# A nanobody against a MarR-type helix-turn-helix protein

The target, an HTH marR-type domain-containing protein from Secundilactobacillus: MLTTAQLAGMRRFDRNYTYRLGLLAKHVFDTNLSWPEARVLMLIAETAPTSPKTVAAGLALDRSYTSRLINRLMAQSLLTKTPSAEDSRAVILELTTTGKQLNDTLNQLSDQQLRQLLDPLSPEEQQQVFDAIETLNRLLLP

The starting nanobody: QVQLVESGGGLVQVGGSLRLSCVVSGSLFPFFRIGWYRQAPGKRREMVADISGDGSTNYAGSVKGRFTISRDNAKKTSYLQMNNVKPEDTGVYYCRLPILEGYWGQGTQVTVSS

Predicted starting complex, target first:
Amino acid sequence: MLTTAQLAGMRRFDRNYTYRLGLLAKHVFDTNLSWPEARVLMLIAETAPTSPKTVAAGLALDRSYTSRLINRLMAQSLLTKTPSAEDSRAVILELTTTGKQLNDTLNQLSDQQLRQLLDPLSPEEQQQVFDAIETLNRLLLP
Amino acid sequence: QVQLVESGGGLVQVGGSLRLSCVVSGSLFPFFRIGWYRQAPGKRREMVADISGDGSTNYAGSVKGRFTISRDNAKKTSYLQMNNVKPEDTGVYYCRLPILEGYWGQGTQVTVSS
């Protein structure tokens, strides 16, 4: 049975870690992208060729809102939408060259953020963090 | 790789004007904030102005009202218009994209003479 102290500890971690990741900022890493826009870009980078339906499901977002995010990214020349050869009513989403470059840059900036967080730790302490993350990924985030 | 090239520096008389340019290689310029910094002899590098991808600007108090930052996303260029220059504006001017943290080009020298 979960205790009140265990639940409170989990809530403190969730709130502190999202703050440390900068998720309260209006824009991602001094870009003009919002976090939802960046997450759509990142998901398309991981799953392309993909569809608006798949993107909405993958981020647990409303279909109409997801379409607006996709259109904003298209307006910035970061992704393309083409008809599906298998279903002419469906569309395929892929990143442009610029979209791939921006996604790669966002990953590099995220890595820099993680280094700032982890570099002050000893190698042993770093290993403890990685072991804990592996456990969380396996048990909670498969 | 992304590179930055500053130009437009030189000798300018007190009260005069000078326009600096910063050309950025790479397609990501429109998505990021770009800033201008300066370093006077024997002093630390200081922010002068910055401009976001959407055009919002910020200025150091010492240059507000005299300097204007702008950008042309199609040309991947930022401009710093320096008006009514003062001797304390003398220094090497650098432009910077925050995504290349720690990257500084050669800069462009501005010398204000009386």
């Amino acid at each position: 049975m979960l205790t009140t102290a265990q639940l409170a500890g989990m809530r403190r971690f969730d709130r502190n870690y999202t703050y440390r990741l900068g998720l309260l900022a209006k824009h991602v890493f001094d870009t003009n992208l919002s976090w939802p826009e960046a997450r759509v870009l990142m998901l398309i980078a991981e799953t392309a060729p993909t569809s608006p339906k798949t993107v909405a499901a993958g981020l647990a977002l409303d279909r109409s809102y997801t379409s607006r995010l996709i259109n904003r990214l298209m307006a910035q020349s970061l992704l393309t939408k083409t008809p599906s050869a298998e279903d002419s009513r469906a569309v395929i989403l892929e990143l442009t060259t610029t979209g791939k470059q921006l996604n790669d840059t966002l990953n590099q900036l995220s890595d820099q953020q993680l280094r700032q967080l982890l570099d002050p730790l000893s190698p042993e302490e770093q290993q403890q963090v990685f072991d804990a993350i592996e456990t969380l990924n396996r048990l909670l985030l498969p | 790789q992304v590179q930055l090239v500053e130009s437009g520096g030189g000798l300018v008389q007190v009260g005069g004007s000078l326009r600096l340019s910063c050309v950025v290689s790479g397609s990501l310029f429109p998505f990021f904030r770009i800033g201008w910094y300066r370093q006077a002899p024997g002093k630390r590098r200081e922010m002068v102005a910055d401009i976001s991808g959407d055009g919002s600007t910020n200025y150091a108090g010492s240059v507000k009202g005299r300097f204007t930052i702008s950008r042309d996303n199609a040309k991947k260029t930022s401009y710093l218009q320096m008006n009514n220059v003062k001797p304390e504006d003398t220094g090497v001017y650098y432009c910077r994209l925050p995504i290349l943290e720690g990257y500084w080009g050669q800069g462009t020298q501005v010398t204000v003479s009386s």

The site comprises a target loop, Phe29 to Asn32, a helical face running from Thr98 to Gln116, and the nearby Gln76 and Leu78. The nanobody initially meets it with Ser27, Leu28, Phe31, Phe32 and Arg33 of CDR1 and Ile99 of CDR3. Numbering is sequential along each chain rather than by an antibody scheme, and residues belong to the nanobody unless assigned to the target.

All structures and binding effects here are calculated predictions that only experiments could verify. Each variant is built on, and compared with, the best design so far, called the template.

## The two loops at the target's helical face

Ile99Leu/Leu100Pro makes the modelled interaction much stronger. Ile99 originally rests against target Thr105 and Leu109, while Leu100 has no lasting contact. Afterwards Leu99 only grazes those residues, but Pro100 lies against target Thr105, Gln108 and Leu109, with a backbone hydrogen bond to Gln112. Proline may help by stiffening the loop and offering a compact nonpolar surface, although the two replacements are not separated. This variant becomes the template.

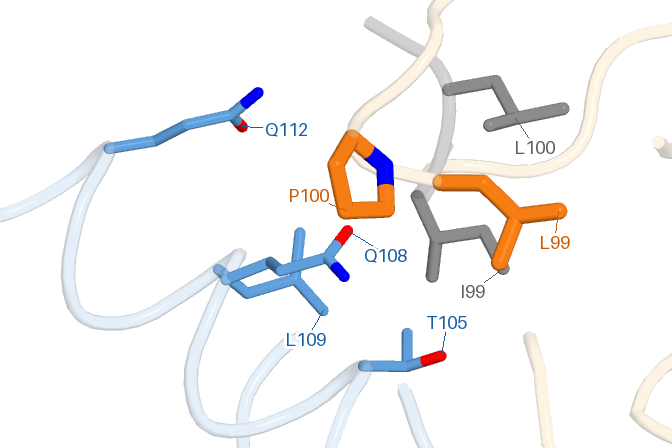
Ile99Leu/Leu100Pro near target Thr105, Gln108, Leu109 and Gln112, with old side chains gray, new ones orange and target residues blue. Here and below, any dashes link polar atoms that lie close in one sampled model; the text goes by what most predictions agree on, which may be fewer bonds.

Leu28Val/Pro98Gly is superior by the score, and both replacements are kept. The shorter Val28 retains target Gln101 and Leu102 but gives up Thr105, while Ser27 gains hydrogen bonds to target Thr98 and Gln101. Gly98, like the proline, makes only glancing contact, yet its flexibility may let CDR3 settle differently. Pro100 moves to target Phe29, Gln112, Gln113 and Gln116, and Leu99 now forms a backbone hydrogen bond with the backbone of target Phe29.

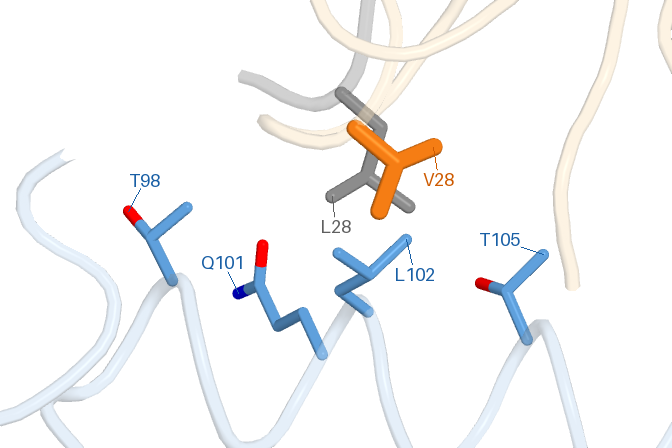
Leu28Val beside target Thr98, Gln101, Leu102 and Thr105.

With Leu99Phe/Pro100His, the modelled interaction gets much weaker. Phe99 exchanges the backbone bond to target Phe29 for one to Asp30, and His100 scarcely reaches the target. Glu101 gains packing against target Phe29, Leu109 and Gln113 but loses its backbone bond to Gln112. The two larger rings seem to unseat the loop, and the template stands.

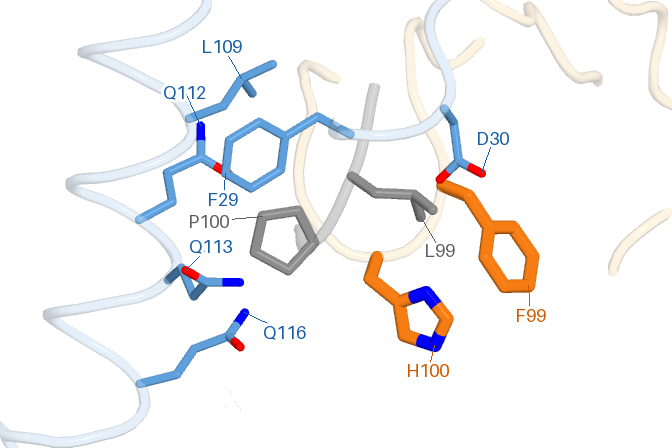
Leu99Phe/Pro100His with target Phe29, Asp30, Leu109, Gln112, Gln113 and Gln116.

Ser27Asp/Tyr103Asp is far inferior by the score. In the template, Ser27 hydrogen-bonds to target Thr98 and Gln101, while Tyr103 bonds to target Gln108 and covers Leu109. The variant has no reliably predicted binding arrangement. Both replacements bring charge to neutral partners, and the second also removes a ring from a hydrophobic contact, so either could be responsible.

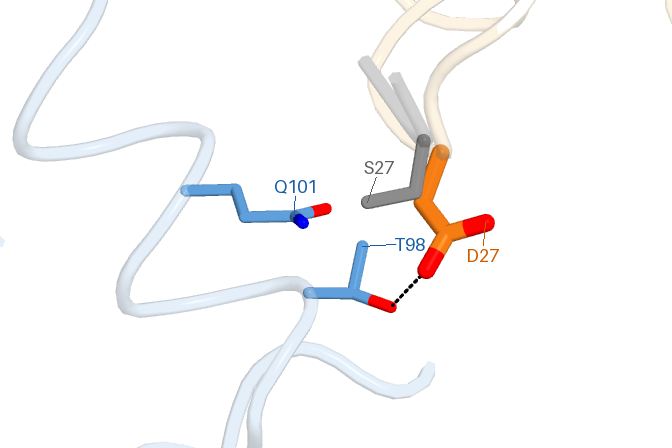
Ser27Asp next to target Thr98 and Gln101.

The modelled interaction also weakens sharply with Gly98Glu/Pro100Ala, which cannot be placed on the target with confidence. Glutamate adds bulk and charge where glycine skims target Phe29, Asp30 and Leu109, and it could be repelled by that aspartate. Alanine, meanwhile, lacks the proline ring that meets target Phe29 and the neighbouring glutamines.

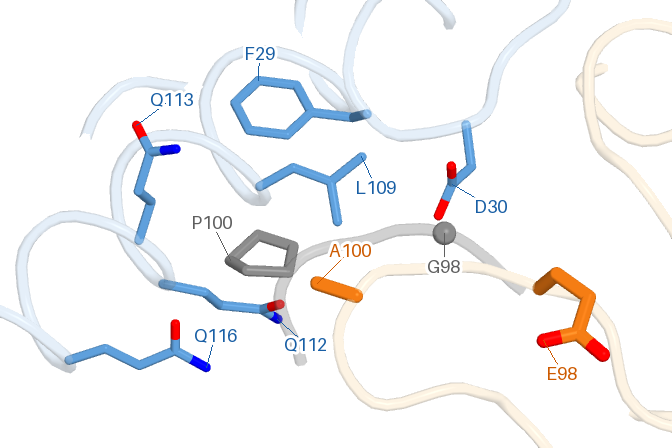
Gly98Glu/Pro100Ala among target Phe29, Asp30, Leu109, Gln112, Gln113 and Gln116.

## The aromatic pair of CDR1

Phe32Thr/Pro100Leu ranks far below the template by the score. Phe32 normally bridges the two parts of the site, touching target Thr31 in the loop and Leu102, Thr105 and Leu109 on the helix. A small, polar threonine probably cannot span that space. With Pro100 also gone, no dependable model of the complex emerges.

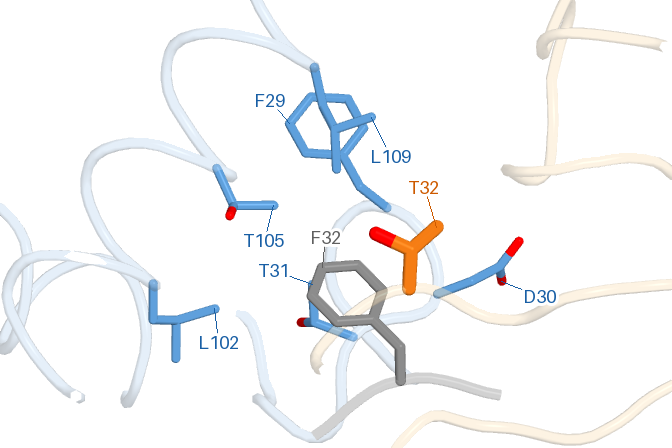
Phe32Thr facing target Thr31, Leu102, Thr105 and Leu109.

Phe32Ala/Arg33Ser gives a much weaker modelled interaction, again with an uncertain docking position. Alanine removes the bridging ring altogether. Arg33 lies against target Asp30 and shares a backbone hydrogen bond with it. Serine could in principle keep that bond, but it offers neither the long side chain nor the complementary positive charge.

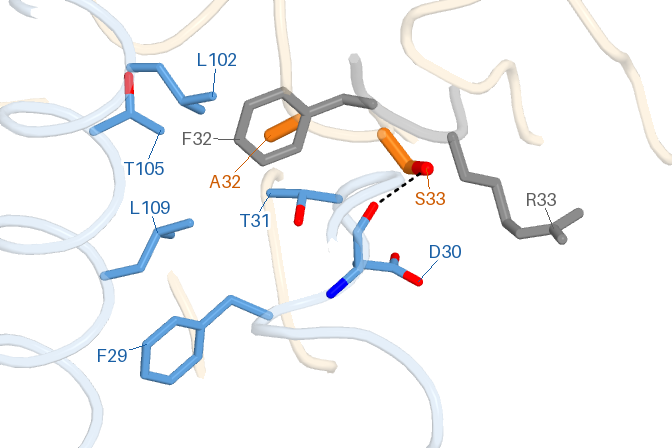
Phe32Ala/Arg33Ser near target Asp30, Thr31, Leu102, Thr105 and Leu109.

Phe31Trp/Glu101Leu is inferior by the score. Trp31 preserves the phenylalanine's backbone bond with target Asn32 and its packing on Gln76, Leu78, Thr98 and Leu102, and it adds contact with target Leu33 and a hydrogen bond to Gln76. Leu101 keeps the backbone bond to target Gln112 and also reaches Gln116. These contacts do not explain the decline, a reminder that a richer interface need not be a better one.

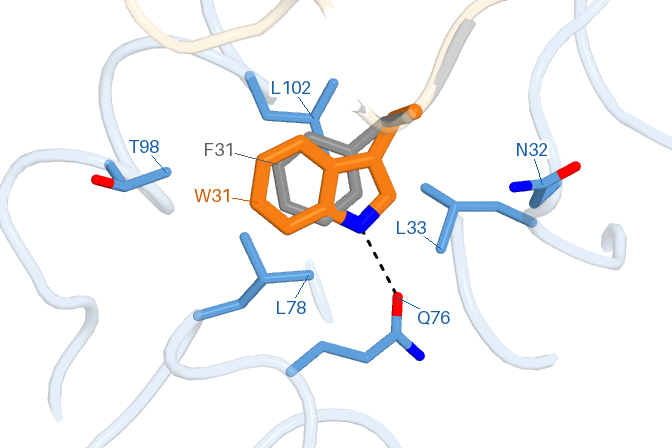
Phe31Trp surrounded by target Asn32, Leu33, Gln76, Leu78, Thr98 and Leu102.

Under Phe31His/Phe32Lys, the modelled interaction becomes far weaker, and no convincing complex is predicted. The two phenylalanines together cover target Leu78, Leu102 and Leu109. Histidine is more polar and lysine is charged, so burying them against these leucines would probably cost favorable interactions with water and return little.

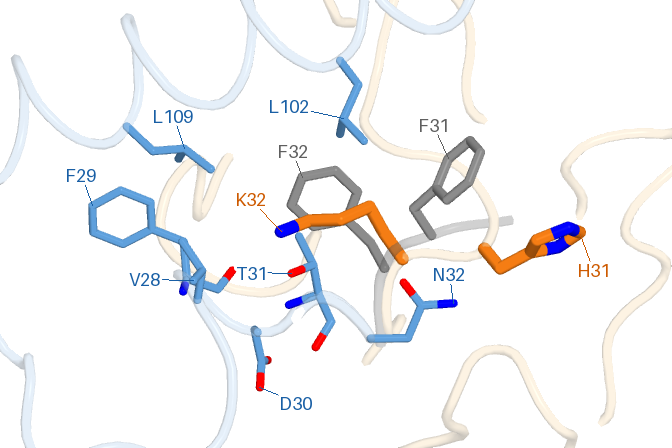
Phe31His/Phe32Lys laid onto the earlier design's pose, with target Phe29, Asp30, Thr31, Asn32, Leu102 and Leu109.

The single replacement Phe32Leu is far inferior by the score. Leucine is still hydrophobic, yet the well-defined seat between target Thr31, Leu102, Thr105 and Leu109 gives way to an uncertain placement. Because nothing else changes, this variant isolates position 32. It suggests that the site needs the size and flat shape of the ring as well as its nonpolar character.

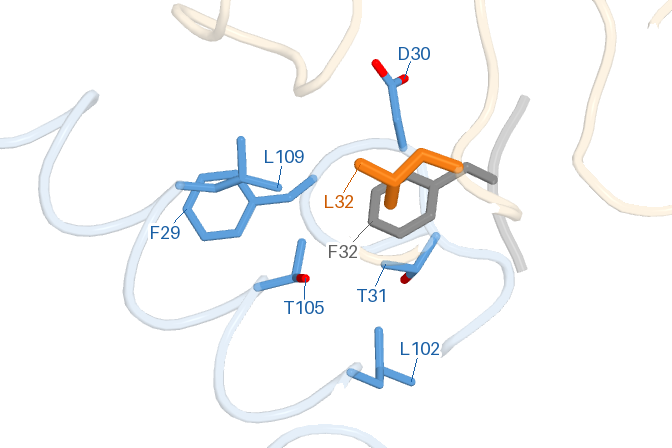
Phe32Leu between target Thr31, Leu102, Thr105 and Leu109.

## The polar rim and the packing beside it

Glu101Asp leaves the modelled interaction essentially unchanged. Both residues hydrogen-bond to target Gln112 through their backbone, which plausibly explains why shortening the side chain while keeping its charge matters so little. The template retains Glu101.

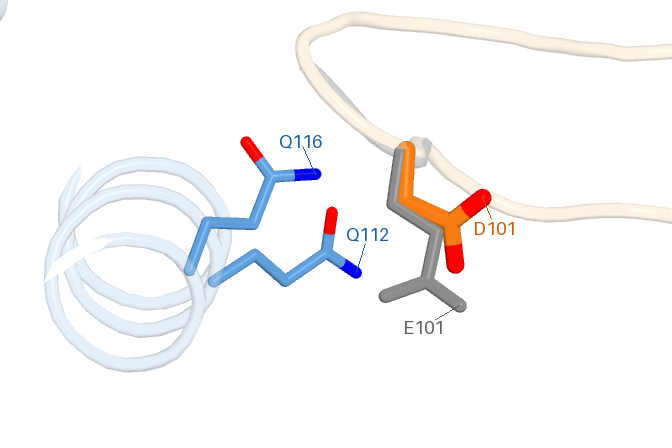
Glu101Asp alongside target Gln112 and Gln116.

Phe32Tyr/Pro100Ser weakens the modelled interaction greatly and leaves the binding geometry unresolved. Tyrosine keeps the ring but brings a hydroxyl into the largely nonpolar space by target Leu102 and Leu109. Serine gives up the rigidity of proline and probably its packing on target Phe29. Since the replacements come together, tyrosine alone cannot be blamed.

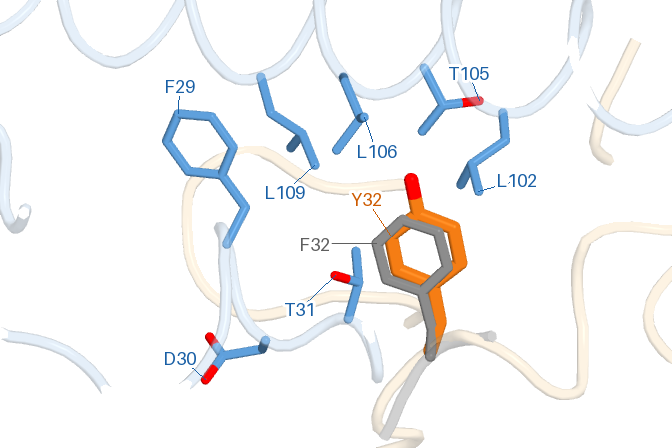
Phe32Tyr amid target Thr31, Leu102, Thr105, Leu106 and Leu109.

By the score, Ser27Trp is far inferior to the template, and its position on the target is no longer predicted with assurance. Serine fits closely against target Thr98 and Gln101 and hydrogen-bonds to both. Tryptophan loses the hydroxyl and probably crowds the helix. Together with the aspartate variant, this points to a small, neutral, polar residue here.

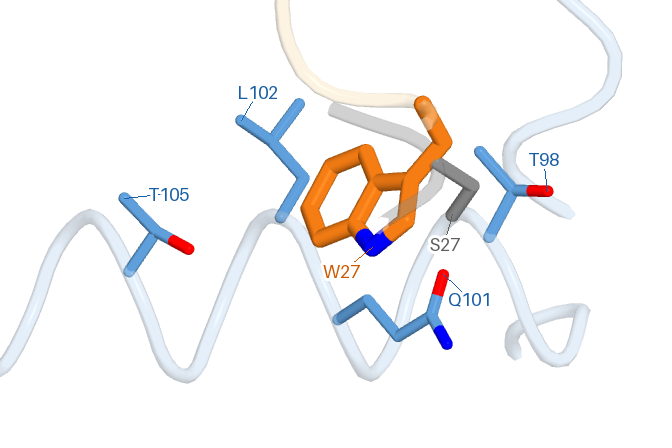
Ser27Trp by target Thr98, Gln101, Leu102 and Thr105.

## CDR3 and the target's Phe29–Asp30 loop

Leu99Ala makes the modelled interaction stronger. Alanine keeps the backbone bond with target Phe29 and the packing on Phe29 and Asp30, so the rest of the leucine side chain appears dispensable. Pro100 loses contact with target Gln112 and Gln116, and Glu101 loses its backbone bond to Gln112. The contacts do not account for the gain, though a smaller residue may fit with less strain. Ala99 enters the template.

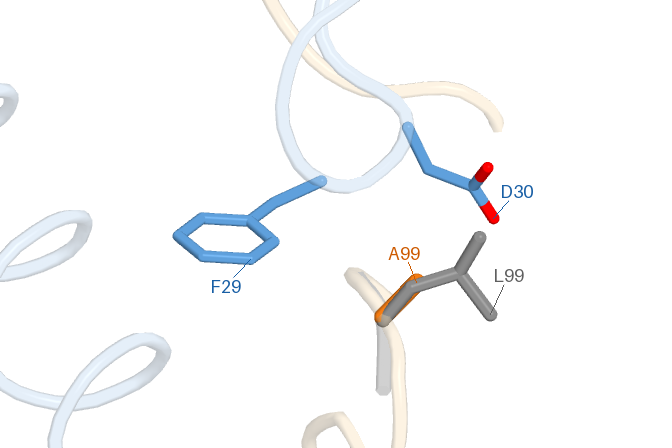
Leu99Ala against target Phe29 and Asp30.

Gly98Pro/Pro100Leu, which restores two starting residues, is far inferior by the score. Pro98 only brushes target Asp30, and Leu100 rests on target Leu109 instead of Phe29 and Gln113. Backbone bonds disappear from Ser27 to target Gln101, from Arg33 to target Asp30 and from Ala99 to target Phe29. Moving the proline apparently reshapes CDR3 enough to disturb CDR1 as well.

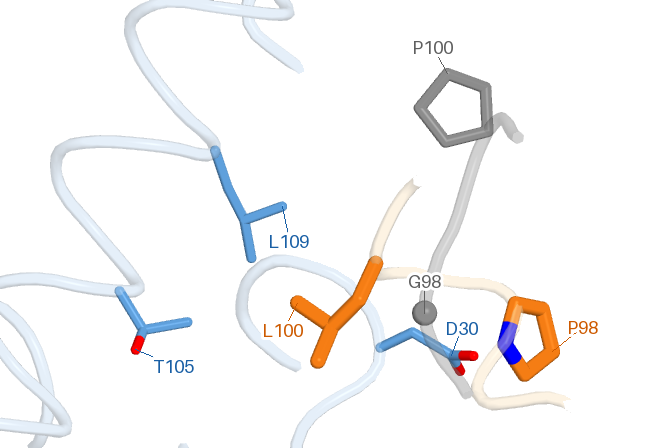
Gly98Pro/Pro100Leu near target Asp30, Thr105 and Leu109, with the old binder laid onto the new pose.

With Ala99Thr/Tyr103Glu, the modelled interaction gets much weaker, and the nanobody shifts. Thr99 leaves the target loop for Thr105, while Glu103 holds neither of the tyrosine's partners, target Gln108 and Leu109. New contacts elsewhere, including a backbone bond from Pro30 to target Asn32, accompany the loss of the same three backbone bonds as in the previous variant. Branching at 99 and loss of the ring at 103 may both contribute.

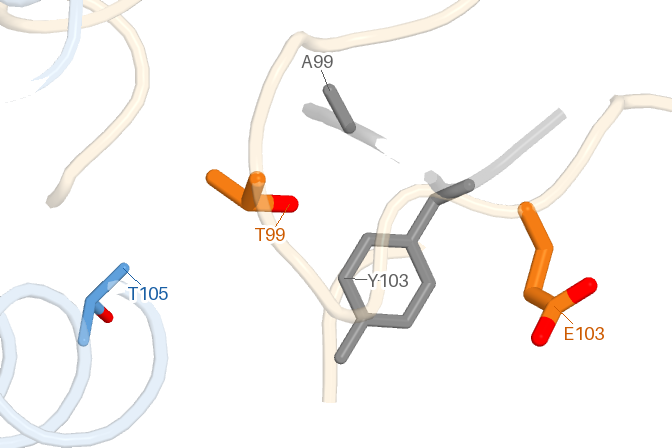
Ala99Thr/Tyr103Glu and target Thr105, with the old binder laid onto the new pose.

Gly98Pro/Ala99Ile falls far short of the template by the score. Pro98 presses on target Asp30, and Ile99 moves to target Thr105, abandoning the backbone bond with Phe29. Pro100 slides from target Phe29 and Gln113 to Gln108 and Leu109, and Ser27 loses its backbone bond to target Gln101. Isoleucine, like threonine, branches close to the backbone, which may discourage pairing with the target loop, although the proline could also be responsible.

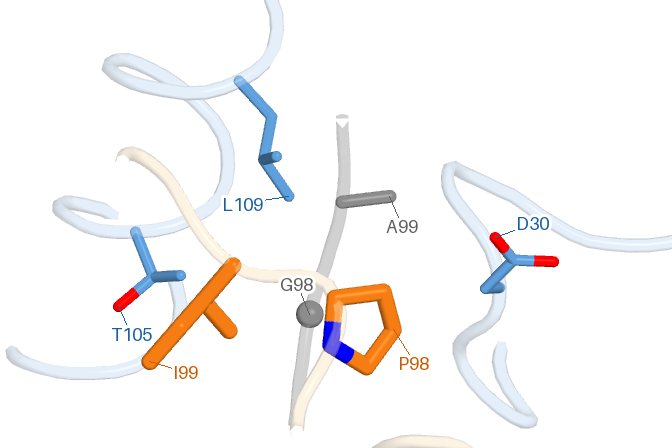
Gly98Pro/Ala99Ile near target Asp30, Thr105 and Leu109, with the old binder laid onto the new pose.

Arg33Phe/Pro100His yields a much weaker modelled interaction, with no trustworthy docking arrangement. Phenylalanine cannot offer target Asp30 the positive charge of arginine, and histidine displaces the proline that rests on target Phe29 and Gln113. Two attachments to the target loop are thus altered at once, and the template is retained.

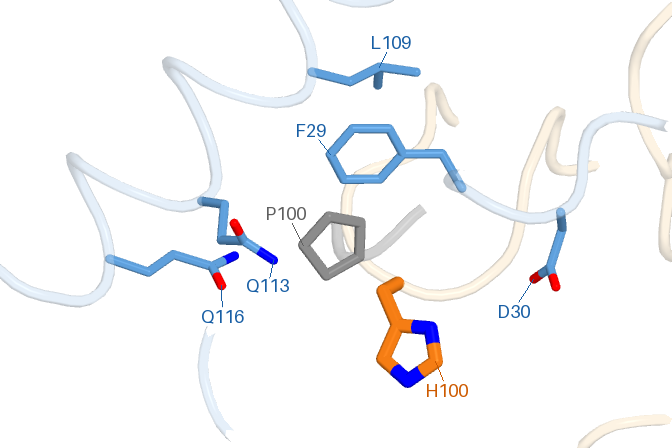
Pro100His with target Phe29, Asp30, Leu109, Gln113 and Gln116.

## The resulting interface

The best design overall is the Leu99Ala variant: QVQLVESGGGLVQVGGSLRLSCVVSGSVFPFFRIGWYRQAPGKRREMVADISGDGSTNYAGSVKGRFTISRDNAKKTSYLQMNNVKPEDTGVYYCRLGAPEGYWGQGTQVTVSS

It differs from the start by Leu28Val/Pro98Gly/Ile99Ala/Leu100Pro. Its modelled interaction is much stronger than that of the starting nanobody, and its interface is predicted with confidence.

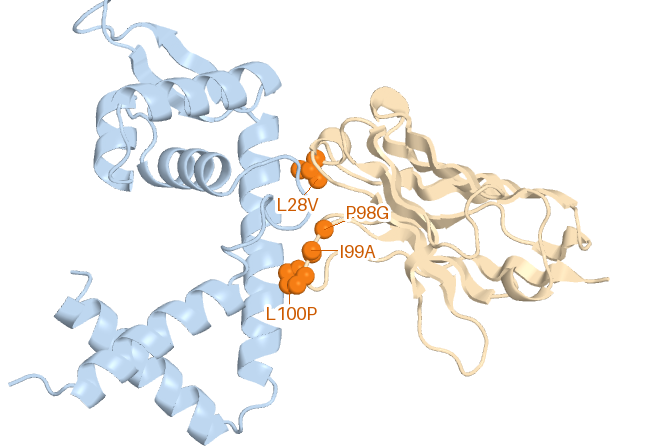
The whole final complex, with the target pale blue, the nanobody pale orange and side chains that differ from the start shown as orange spheres.

The predictions favor a nonpolar centre in which Phe31 covers target Leu78, Thr98 and Leu102, and Phe32 bridges target Thr31 to Leu102, Thr105 and Leu109. Beside it, they favor a small hydroxyl at 27 and a compact hydrophobic residue at 28, both next to target Gln101. The target loop is held through backbone bonds from Phe31 to its Asn32, from Arg33 to its Asp30 and from Ala99 to its Phe29. In CDR3, the preferred pattern is flexible glycine at 98, small alanine at 99 and rigid proline at 100, with Tyr103 meeting target Gln108 and Leu109. Position 101 accepts either acidic residue.

The predictions argue most directly against bulk at 27 and against trading the ring at 32 for leucine. With less certainty, because the replacements came in pairs, they also discourage replacing Phe31, Arg33 or Pro100, putting proline or glutamate at 98, using aromatic or beta-branched residues at 99, and placing an acid at 27 or 103.